Scientist: The target is Protein GrpE from Chloroflexota: MLANAVLLRKLLPVVDDFERAMATLPASLGQLTWCKGVLLIQHKLGAVLESEGVKPIETEGQAFDPRYHEAVTYEEVSDHEEGQIIGEVQRGYLLGDRVLRPALVRVAKAPVLQTQEDVEEDGGTEDGGTEDSGTEDSGIEGSGTIEDAEHKE

The starting minibinder is: SDDEERKFFMTFMEILKKLIKILKDNGGDELLEILKEILKEMKDFMKDDDHDEFVEAFEDFLKENS

This is the structural model for those sequences.
């Protein structure tokens, strides 16, 4: 059982890769027999995980819980209460009652009302057309024939 | 669509390489044998679908892992 936990955890990125690949599969390719074989492999992998007691961590309709979830962003939204999960970025998994990998989620944040007095426009930019020419970051030539050098790798 | 199919095939081969290595390194022999049976069937379907370049790449892959 515990030896399987190491294998099961290592399989999760492969499950992610299959999910991503199948999610972007053009419908015309889905009719090819070898592509259906890929789906069969994905299904068998999921079935093995399920048979070992691995199950997805719930995120839809759930409040953020740091025991099971990891927030990748906090977003101000009007259709979710603060602390609700807005969306899932990466699926998390349990093995029994233990977390193999937390779910990566986007979490709702209540609108903040205290920022107005700090951003009263001290940056000024409404007419900041003063010096755009005085500074001399030369190195750019408007012809555009230069091609960015990092294309060369 | 040939470009799309080739791209998907290459993506699948990358995923498959990762999966097989993980199974070999971590005692996944039962799943590995099931996978090998599925891969043999897929090779036959690729031959039937006139995908000779995929068949050759796939056969090299299977030989490396047998």
């Amino acid at each position: 059982m515990l030896a399987n936990a190491v294998l099961l955890r290592k399989l999760l990125p492969v499950v992610d890769d299959f999910e991503r690949a199948m999610a972007t599969l053009p419908a015309s390719l889905g009719q090819l027999t070898w592509c259906k074989g890929v789906l069969l492999i994905q299904h068998k992998l999921g079935a093995v995980l399920e048979s070992e007691g691995v199950k997805p961590i719930e995120t839809e309709g759930q409040a953020f819980d740091p025991r099971y979830h990891e927030a990748v962003t906090y977003e101000e939204v009007s259709d979710h209460e603060e602390g609700q999960i807005i969306g899932e970025v990466q699926r998390g998994y349990l093995l029994g009652d233990r977390v193999l990998r937390p779910a990566l989620v986007r979490v709702a944040k209540a609108p903040v009302l205290q920022t107005q007095e700090d951003v009263e426009e001290d940056g000024g930019t409404e007419d900041g057309g003063t010096e755009d020419s005085g500074t001399e970051d030369s190195g750019i030539e408007g012809s555009g024939t230069i091609e960015d050098a990092e294309h060369k790798e | 669509s040939d470009d799309e199919e080739r791209k998907f095939f290459m993506t699948f081969m990358e995923i498959l390489k990762k999966l097989i290595k993980i199974l070999k390194d971590n005692g996944g022999d039962e799943l590995l044998e099931i996978l090998k049976e599925i891969l043999k069937e897929m090779k036959d379907f690729m031959k039937d679908d006139d995908h000779d370049e995929f068949v050759e790449a796939f056969e090299d892959f299977l030989k490396e892992n047998s």

Colleague: All the structures and binding outcomes here are computed predictions, not measurements.

Scientist: The first step makes Glu5Trp/His51Val in the binder. Glu5, in helix 1, touches target Leu29 and Leu32 and hydrogen-bonds to Trp34; loop residue His51 grazes the latter two. Would this strengthen the predicted grip?

Colleague: No, the predicted grip weakens, so the starting design stays our template. Val51 meets target Thr33 and Trp34, but Trp5 loses Leu32 and the hydrogen bond. Binder Phe8 also changes partners, so the bulky indole may disturb nearby packing.

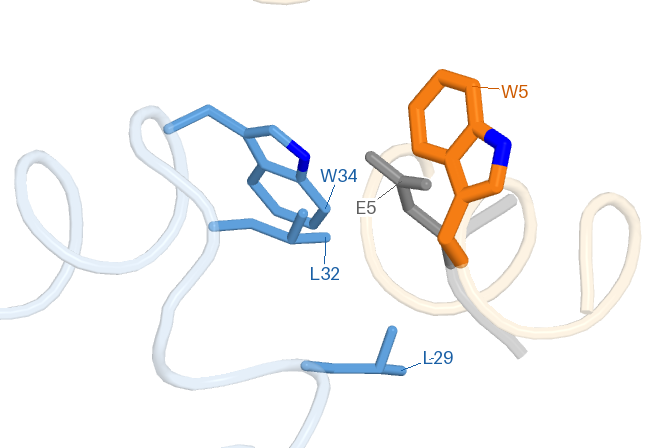
Glu5Trp, with the old side chain in gray, the new in orange, and target Leu29, Leu32 and Trp34 in blue. Each close-up shows one of several predicted models, with close polar atoms joined by dashes; the text counts only contacts that most of the models share.

Scientist: Binder Leu19 touches target Val14, and Ile38, in helix 2, rests on target Leu40 and Ile41. Assess whether Leu19Tyr/Ile38Asp damages modelled binding.

Colleague: It doesn't; predicted binding improves, and this becomes the template. Tyr19 spans target Leu11, Val14, Phe18 and Leu45, while Asp38 keeps Ile41 and forms a salt bridge with target Lys44. The ring plausibly fills a hydrophobic patch as the acid complements a nearby charge, though their contributions can't be separated.

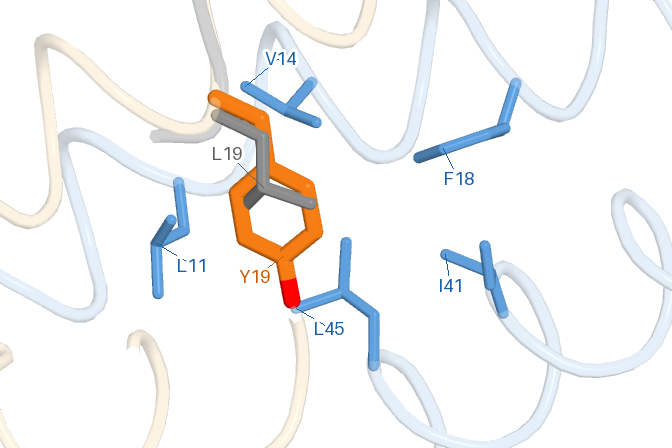
Leu19Tyr among target Leu11, Val14, Phe18, Ile41 and Leu45.

Scientist: Phe9Asp/Tyr19Met/Leu31Phe/Asp38Gln replaces both new residues, plus Phe9, which touches target Trp34, and Leu31, which touches target Val48. True or false: it is expected to strengthen binding.

Colleague: False; predicted binding gets far weaker. Phe31 adds target Leu45, but Met19 loses Leu11, Gln38 loses the salt bridge, and binder Glu5 lets go of target Trp34. Asp9 puts a charge against that same indole, probably a poor substitute for aromatic packing.

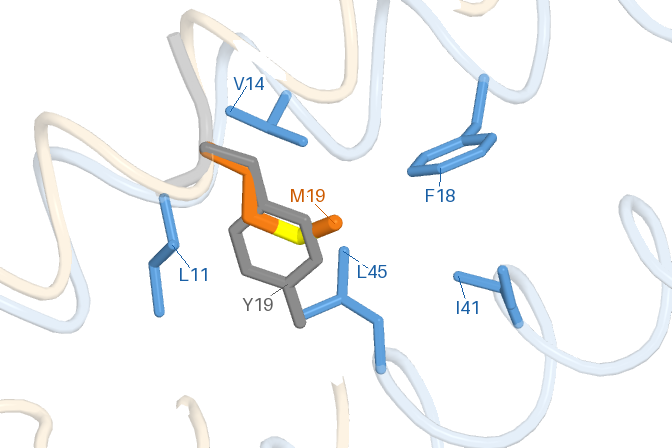
Tyr19Met near target Leu11, Val14, Phe18 and Leu45, with the old binder overlaid on the new pose.

Scientist: In deciding what to keep, should we expect Glu4Leu/Tyr19Phe/Leu35Phe/Met46Trp to bind worse than the template? Tyr19 covers its hydrophobic patch, while Glu4, Leu35 and Met46 touch target Pro26, Ile41 and Trp34, respectively.

Colleague: Yes, far worse in the prediction. Leu4 adds target Leu29 and Trp46 hydrogen-bonds to the Trp34 backbone, but Phe19 loses target Phe18. Phe35 stays on Ile41 while binder Asp38 leaves it, which may reflect crowding.

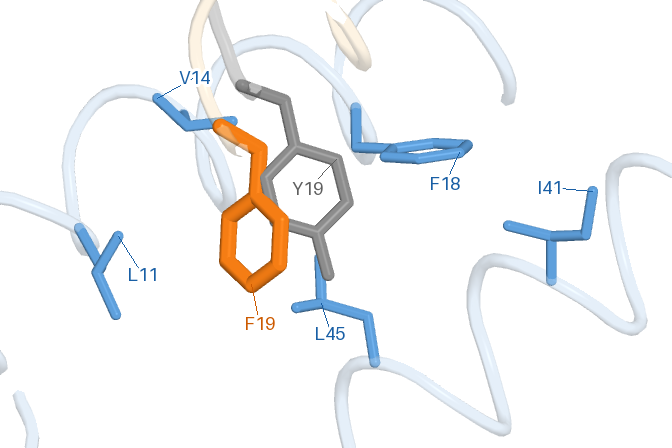
Tyr19Phe beside target Leu11, Val14, Phe18 and Leu45.

Scientist: Would Glu5Met/Phe12Val tighten the computed grip? Glu5 bonds to target Trp34, and Phe12 lies against target Phe18, Val38 and Ile41.

Colleague: No, modelled binding stays roughly where it was, and the template stands. Met5 loses Trp34, and Val12 reaches only Val38. Apparently neither that hydrogen bond nor the large ring is essential.

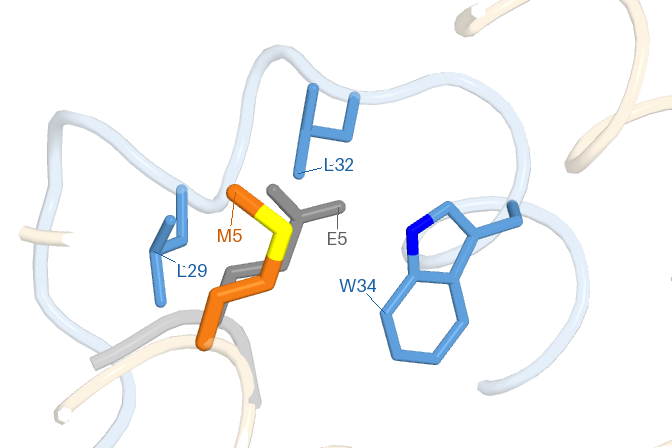
Glu5Met beside target Leu29, Leu32 and Trp34.

Scientist: Assess whether Ile22Val/Met42Val/Phe45Ala/Asp49Glu harms predicted binding. Ile22 touches target Lys10 and Leu11. In helix 2, Met42 meets target Gly37, Val38 and Ile41, Phe45 rests on target Thr33, and Asp49 hydrogen-bonds to that threonine's backbone.

Colleague: It doesn't; computed binding improves, and all four mutations enter the template. Val22 keeps the same partners, Val42 sits on target Trp34 and Gly37, and Ala45 meets Thr33 and Trp34. Glu49 touches target Leu32 and hydrogen-bonds to the Thr33 side chain and the backbones of Thr33 and Trp34. Smaller side chains may let the helix settle while the longer acid reaches further, but no mutation is tested alone.

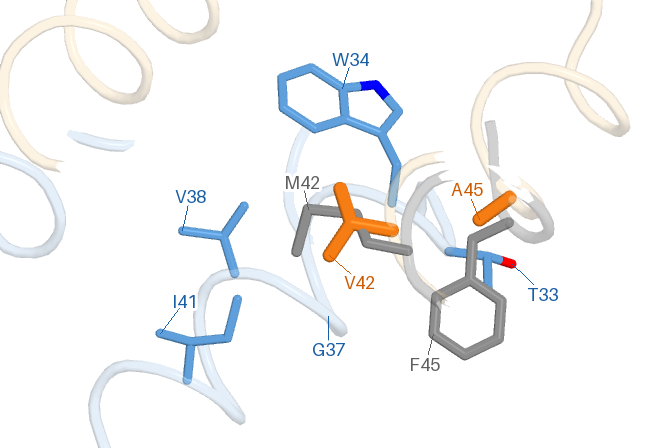
Met42Val/Phe45Ala facing target Thr33, Trp34, Gly37, Val38 and Ile41.

Scientist: True or false: Glu5Arg/Asp38Asn strengthens modelled binding. It replaces the acids that bond to target Trp34 and Lys44.

Colleague: False; predicted binding is essentially unchanged. Arg5 keeps target Leu29 and Leu32 but loses Trp34. Asn38 touches target Ile41 and Lys44 without a salt bridge, suggesting that a short polar side chain can serve there even uncharged.

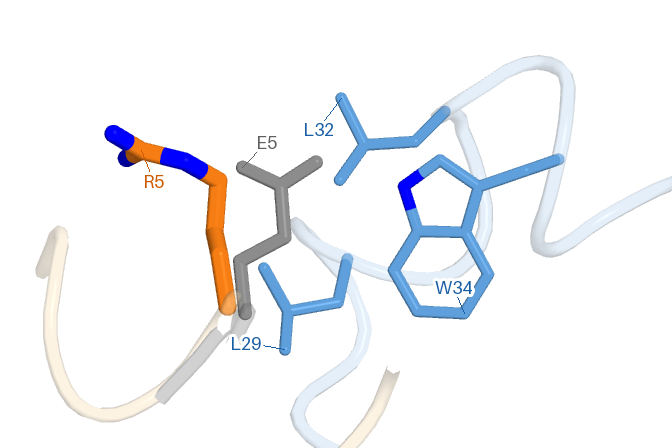
Glu5Arg near target Leu29, Leu32 and Trp34.

Scientist: Is Glu4Leu/Phe12Ile predicted to bind worse than the template? Glu4 rests on target Pro26, and Phe12 on target Phe18, Val38 and Ile41.

Colleague: No, it is expected to bind about the same. Leu4 only brushes target Pro26 and Leu29, and Ile12 retains just Val38. Again, a smaller hydrophobic residue seems sufficient at binder position 12.

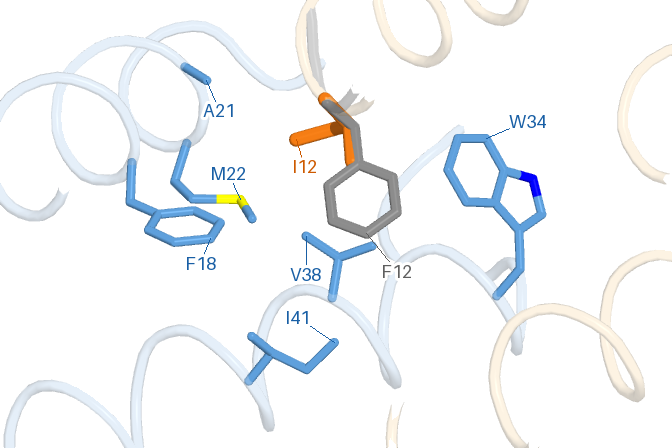
Phe12Ile among target Phe18, Trp34, Val38 and Ile41.

Scientist: Would Glu4Gln/Ile15Thr/Leu31Met/Phe54Leu strengthen the modelled hold? Glu4 meets target Pro26, Ile15 target Asp17 and Phe18, Leu31 target Val48, and Phe54, in helix 3, target Trp34.

Colleague: No, the predicted hold is much the same. Each replacement keeps those partners, and Met31 also reaches target Met1 and Leu11. These positions seem tolerant, and the extra reach brings no evident net benefit.

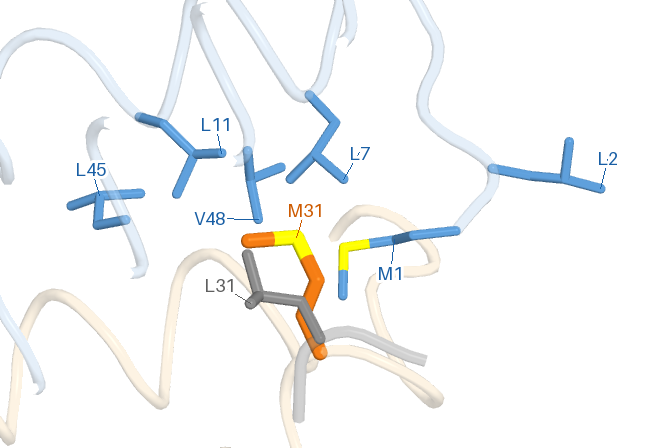
Leu31Met with target Met1, Leu11, Leu45 and Val48.

Scientist: Assess whether Glu5Met/His51Phe damages predicted binding. Glu5 contacts target Leu29, Leu32 and Trp34, while His51 just skims that tryptophan.

Colleague: It doesn't; modelled binding is stable. Met5 keeps all three partners without the hydrogen bond, and Phe51 settles against Leu32 and Trp34. Added hydrophobic contact at this spot appears to offer little.

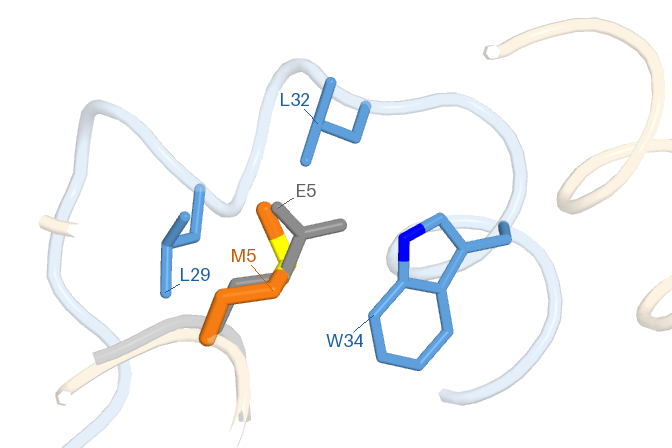
Glu5Met against target Leu29, Leu32 and Trp34.

Scientist: True or false: Glu4Ala/Phe8Trp/Asn26Ser/Leu31Met improves predicted binding. Phe8 nestles among target Met22, Leu25, Trp34, Cys35 and Val38, and loop residue Asn26 touches target Leu7 and Lys10. Glu4 and Leu31 meet target Pro26 and Val48.

Colleague: False; computed binding hardly changes. Trp8 hydrogen-bonds to the backbone of target Ala21 and gains Pro26 and Leu29, but gives up Cys35 and Val38. Ala4 only grazes Pro26, Ser26 loses Lys10, Met31 adds target Leu11, and binder Glu5 leaves Trp34. Gains and losses may cancel.

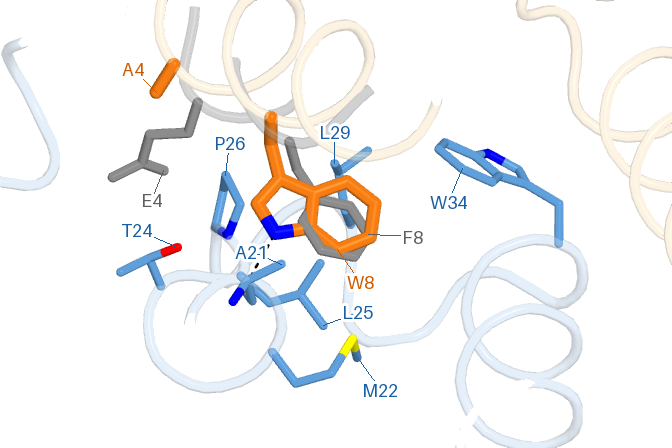
Phe8Trp/Glu4Ala near target Ala21, Leu25, Pro26 and Trp34, with the old binder overlaid on the new pose.

Scientist: Should we expect Glu5Gln/Leu23Phe to bind worse than the template? Glu5 bonds to target Trp34, and Leu23, in helix 1, lightly touches target Leu7 and Leu11.

Colleague: Yes, it is predicted to bind worse. Gln5 preserves the contacts and hydrogen bond, but Phe23 finds no lasting partner, and binder Asn26 loses target Leu7 and Lys10. Perhaps the larger ring unsettles that end of the helix.

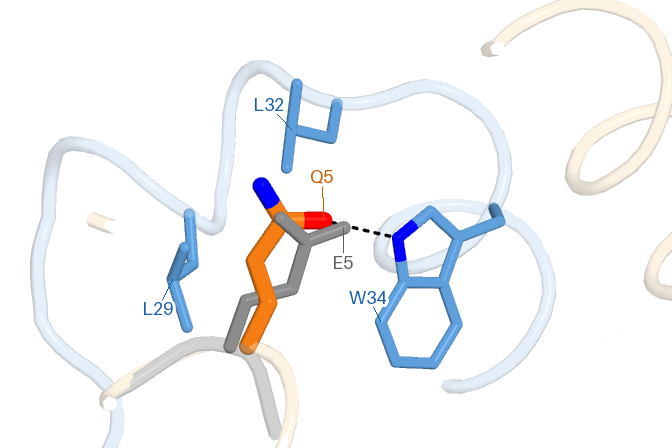
Glu5Gln alongside target Leu29, Leu32 and Trp34.

Scientist: Would Glu5Met/Gly28Ala/His51Tyr/Glu56Ala strengthen the computed grip? Glu5 holds target Trp34, which His51 brushes; loop residue Gly28 skims target Leu7, and Glu56 has no consistent target partner.

Colleague: No, predicted binding stays about level. Met5 adds target Cys35 but loses the hydrogen bond, Tyr51 lies against target Leu32 and Trp34, and neither alanine gains anything. This patch again seems indifferent to extra packing.

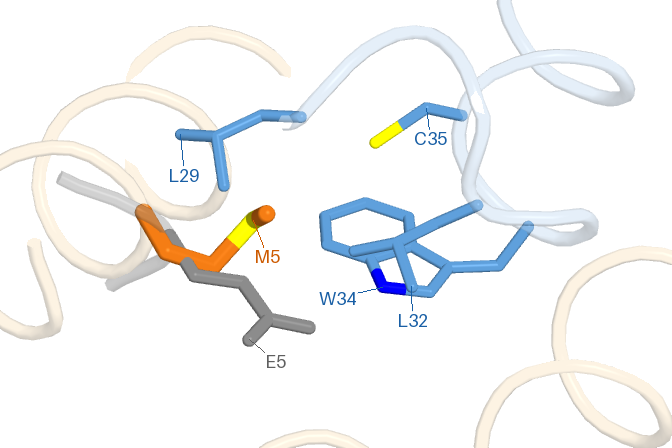
Glu5Met with target Leu29, Leu32, Trp34 and Cys35.

Scientist: Assess whether Phe12Val/Ile15Val/Lys18His/Glu30Phe is expected to hurt binding. Phe12 and Ile15 both touch target Phe18, Lys18 meets target Val14 and forms a salt bridge with Asp17, and Glu30 grazes target Met1 and Leu2.

Colleague: It isn't; computed binding holds steady. Val12 keeps only target Val38, Val15 retains Asp17 and Phe18, and Phe30 rests on Leu2. His18 adds target Pro13 and hydrogen-bonds to Asp17, which may compensate for the lost salt bridge.

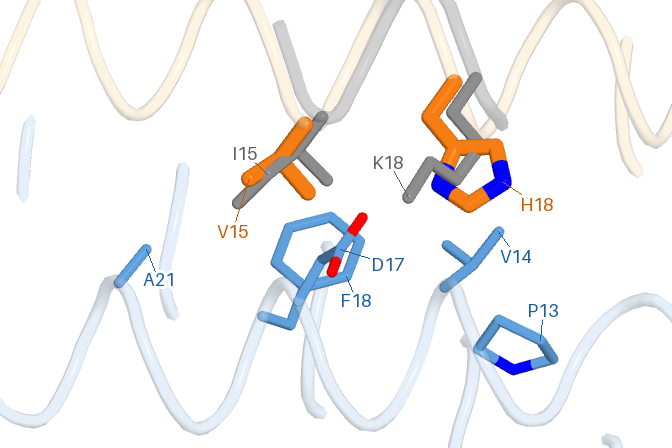
Ile15Val/Lys18His facing target Pro13, Val14, Asp17 and Phe18.

Scientist: True or false: Glu5Leu/Ile34Ala strengthens modelled binding. Glu5 sits against target Leu29, Leu32 and Trp34, while binder Ile34 scarcely reaches target Lys44.

Colleague: False; the prediction is essentially unchanged. Leu5 covers the same three residues, and Ala34 makes no stable contact. The isoleucine probably contributes little to the interface.

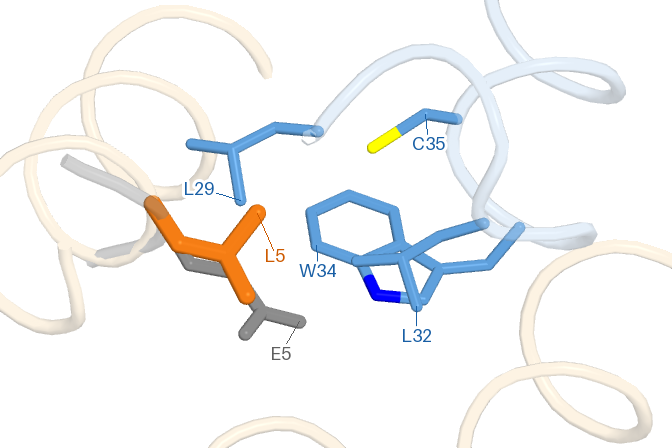
Glu5Leu beside target Leu29, Leu32, Trp34 and Cys35.

Scientist: Is Glu5Ile/Leu35Phe expected to bind worse than the template? Glu5 has those same partners, and Leu35 leans on target Ile41.

Colleague: Yes, modelled binding is worse. Both replacements keep their partners, and the Glu5 hydrogen bond is dispensable in other steps, so the contacts don't explain it. Both designs carrying Phe35 do poorly, hinting that the ring fits badly, though branched Ile5 could also contribute.

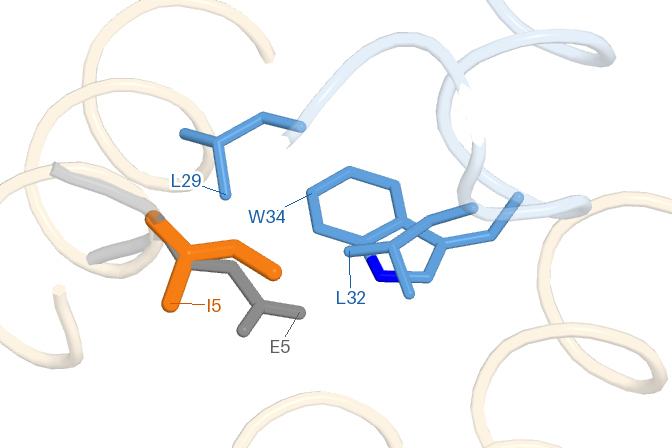
Glu5Ile near target Leu29, Leu32 and Trp34.

Scientist: Would Glu5Arg/Val22Thr/Asp38Leu/Glu49Ala tighten the modelled hold? Glu5 bonds to target Trp34, Val22 touches target Lys10 and Leu11, Asp38 pairs with target Lys44, and Glu49 bonds to target Thr33 and Trp34.

Colleague: No, the predicted hold weakens greatly. Thr22 keeps its partners, but Ala49 loses the hydrogen bonds, and Leu38 meets target Lys44 and Leu45 with no salt bridge. Arg5 loses Trp34, as it does without penalty in an earlier step. I suspect the loss of polar anchoring on helix 2, although a hydroxyl beside target Leu11 may also cost something.

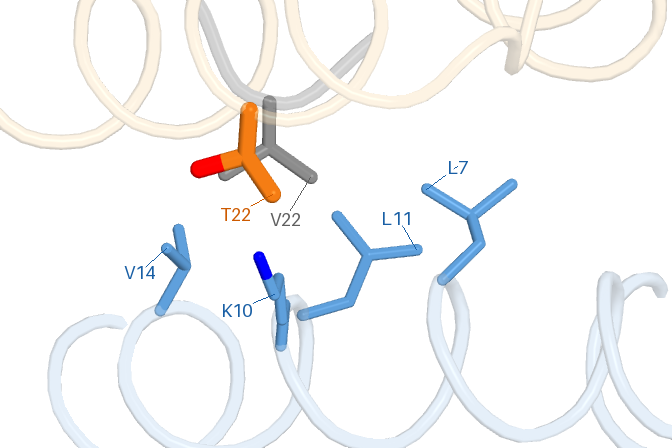
Val22Thr among target Leu7, Lys10, Leu11 and Val14.

Scientist: Assess whether Tyr19Phe/Asp38Glu damages computed binding. Tyr19 covers target Leu11, Val14, Phe18 and Leu45; Asp38 contacts target Ile41 and Lys44.

Colleague: It does; predicted binding suffers, and the binder shifts on the target. Phe19 trades target Phe18 for Val15, while Glu38 keeps the salt bridge but loses Ile41. The missing hydroxyl or the longer acid may alter how the helices sit.

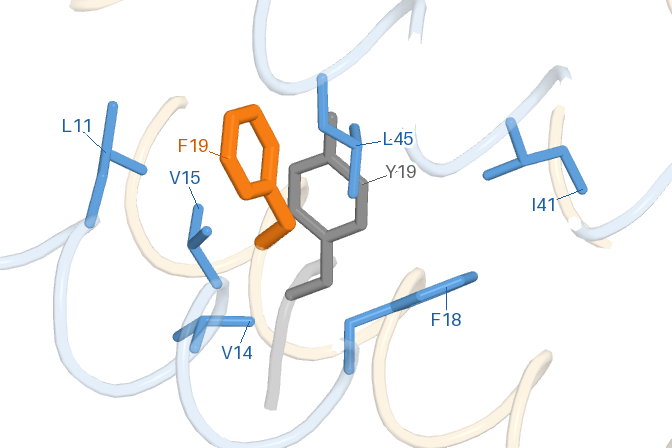
Tyr19Phe with target Leu11, Val14, Val15, Phe18 and Leu45.

Scientist: True or false: Tyr19Phe/Leu23Val/Val42Ile/Met46Gly strengthens predicted binding. Tyr19 occupies that same patch, Leu23 grazes target Leu7 and Leu11, Val42 meets target Trp34 and Gly37, and Met46 also touches Trp34.

Colleague: False; computed binding gets weaker. Phe19 adds target Ile41, Ile42 adds target Val38 and Ile41, and Val23 remains peripheral. However, Gly46 and binder Phe8 both lose Trp34. That lost packing, the missing hydroxyl or glycine's tendency to loosen helices could outweigh the gains.

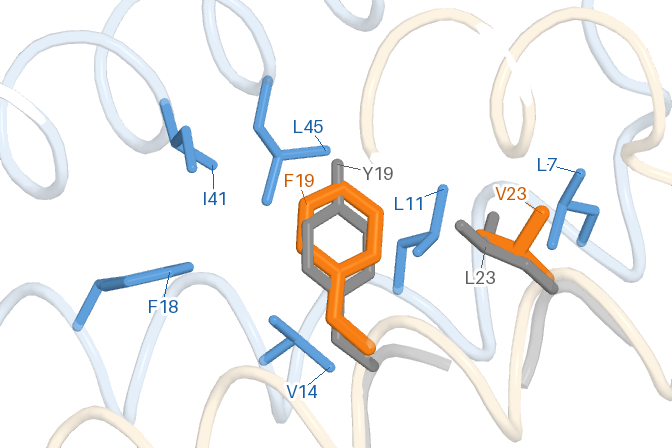
Tyr19Phe/Leu23Val facing target Leu7, Leu11, Val14, Phe18 and Leu45.

Scientist: Which design comes out best overall?

Colleague: The template carrying Leu19Tyr/Ile22Val/Ile38Asp/Met42Val/Phe45Ala/Asp49Glu. It is predicted to bind better than the start, with a confidently modelled interface. Its sequence is: SDDEERKFFMTFMEILKKYIKVLKDNGGDELLEILKEDLKEVKDAMKDEDHDEFVEAFEDFLKENS

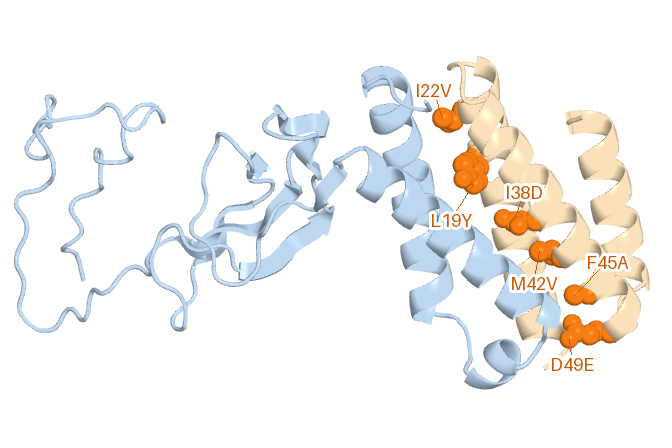
The final complex, with the target pale blue, the binder pale orange, and side chains that differ from the start as orange spheres.

Scientist: So what does this target want from a binder?

Colleague: The predictions favor a hydrophobic face with well-placed polar anchors. On helix 1, they favor Tyr19 against target Leu11, Val14, Phe18 and Leu45; every design replacing it fares worse, though always with other mutations present. Binder Phe8, Phe9 and Met46 supply nonpolar packing around target Trp34. On helix 2, they favor a short polar residue, Asp or Asn, at position 38 beside target Lys44, and small Val42 and Ala45 together with Glu49, which hydrogen-bonds to target Thr33 and Trp34.

Binder positions 4, 5, 12 and 15 accept several side chains without evident gain. With the caution that these mutations come in groups, the predictions argue against Phe at binder positions 23 and 35, Trp at 5, Asp at 9, Gly at 46 and Ala at 49. Fit appears to matter more than simply touching more of the target.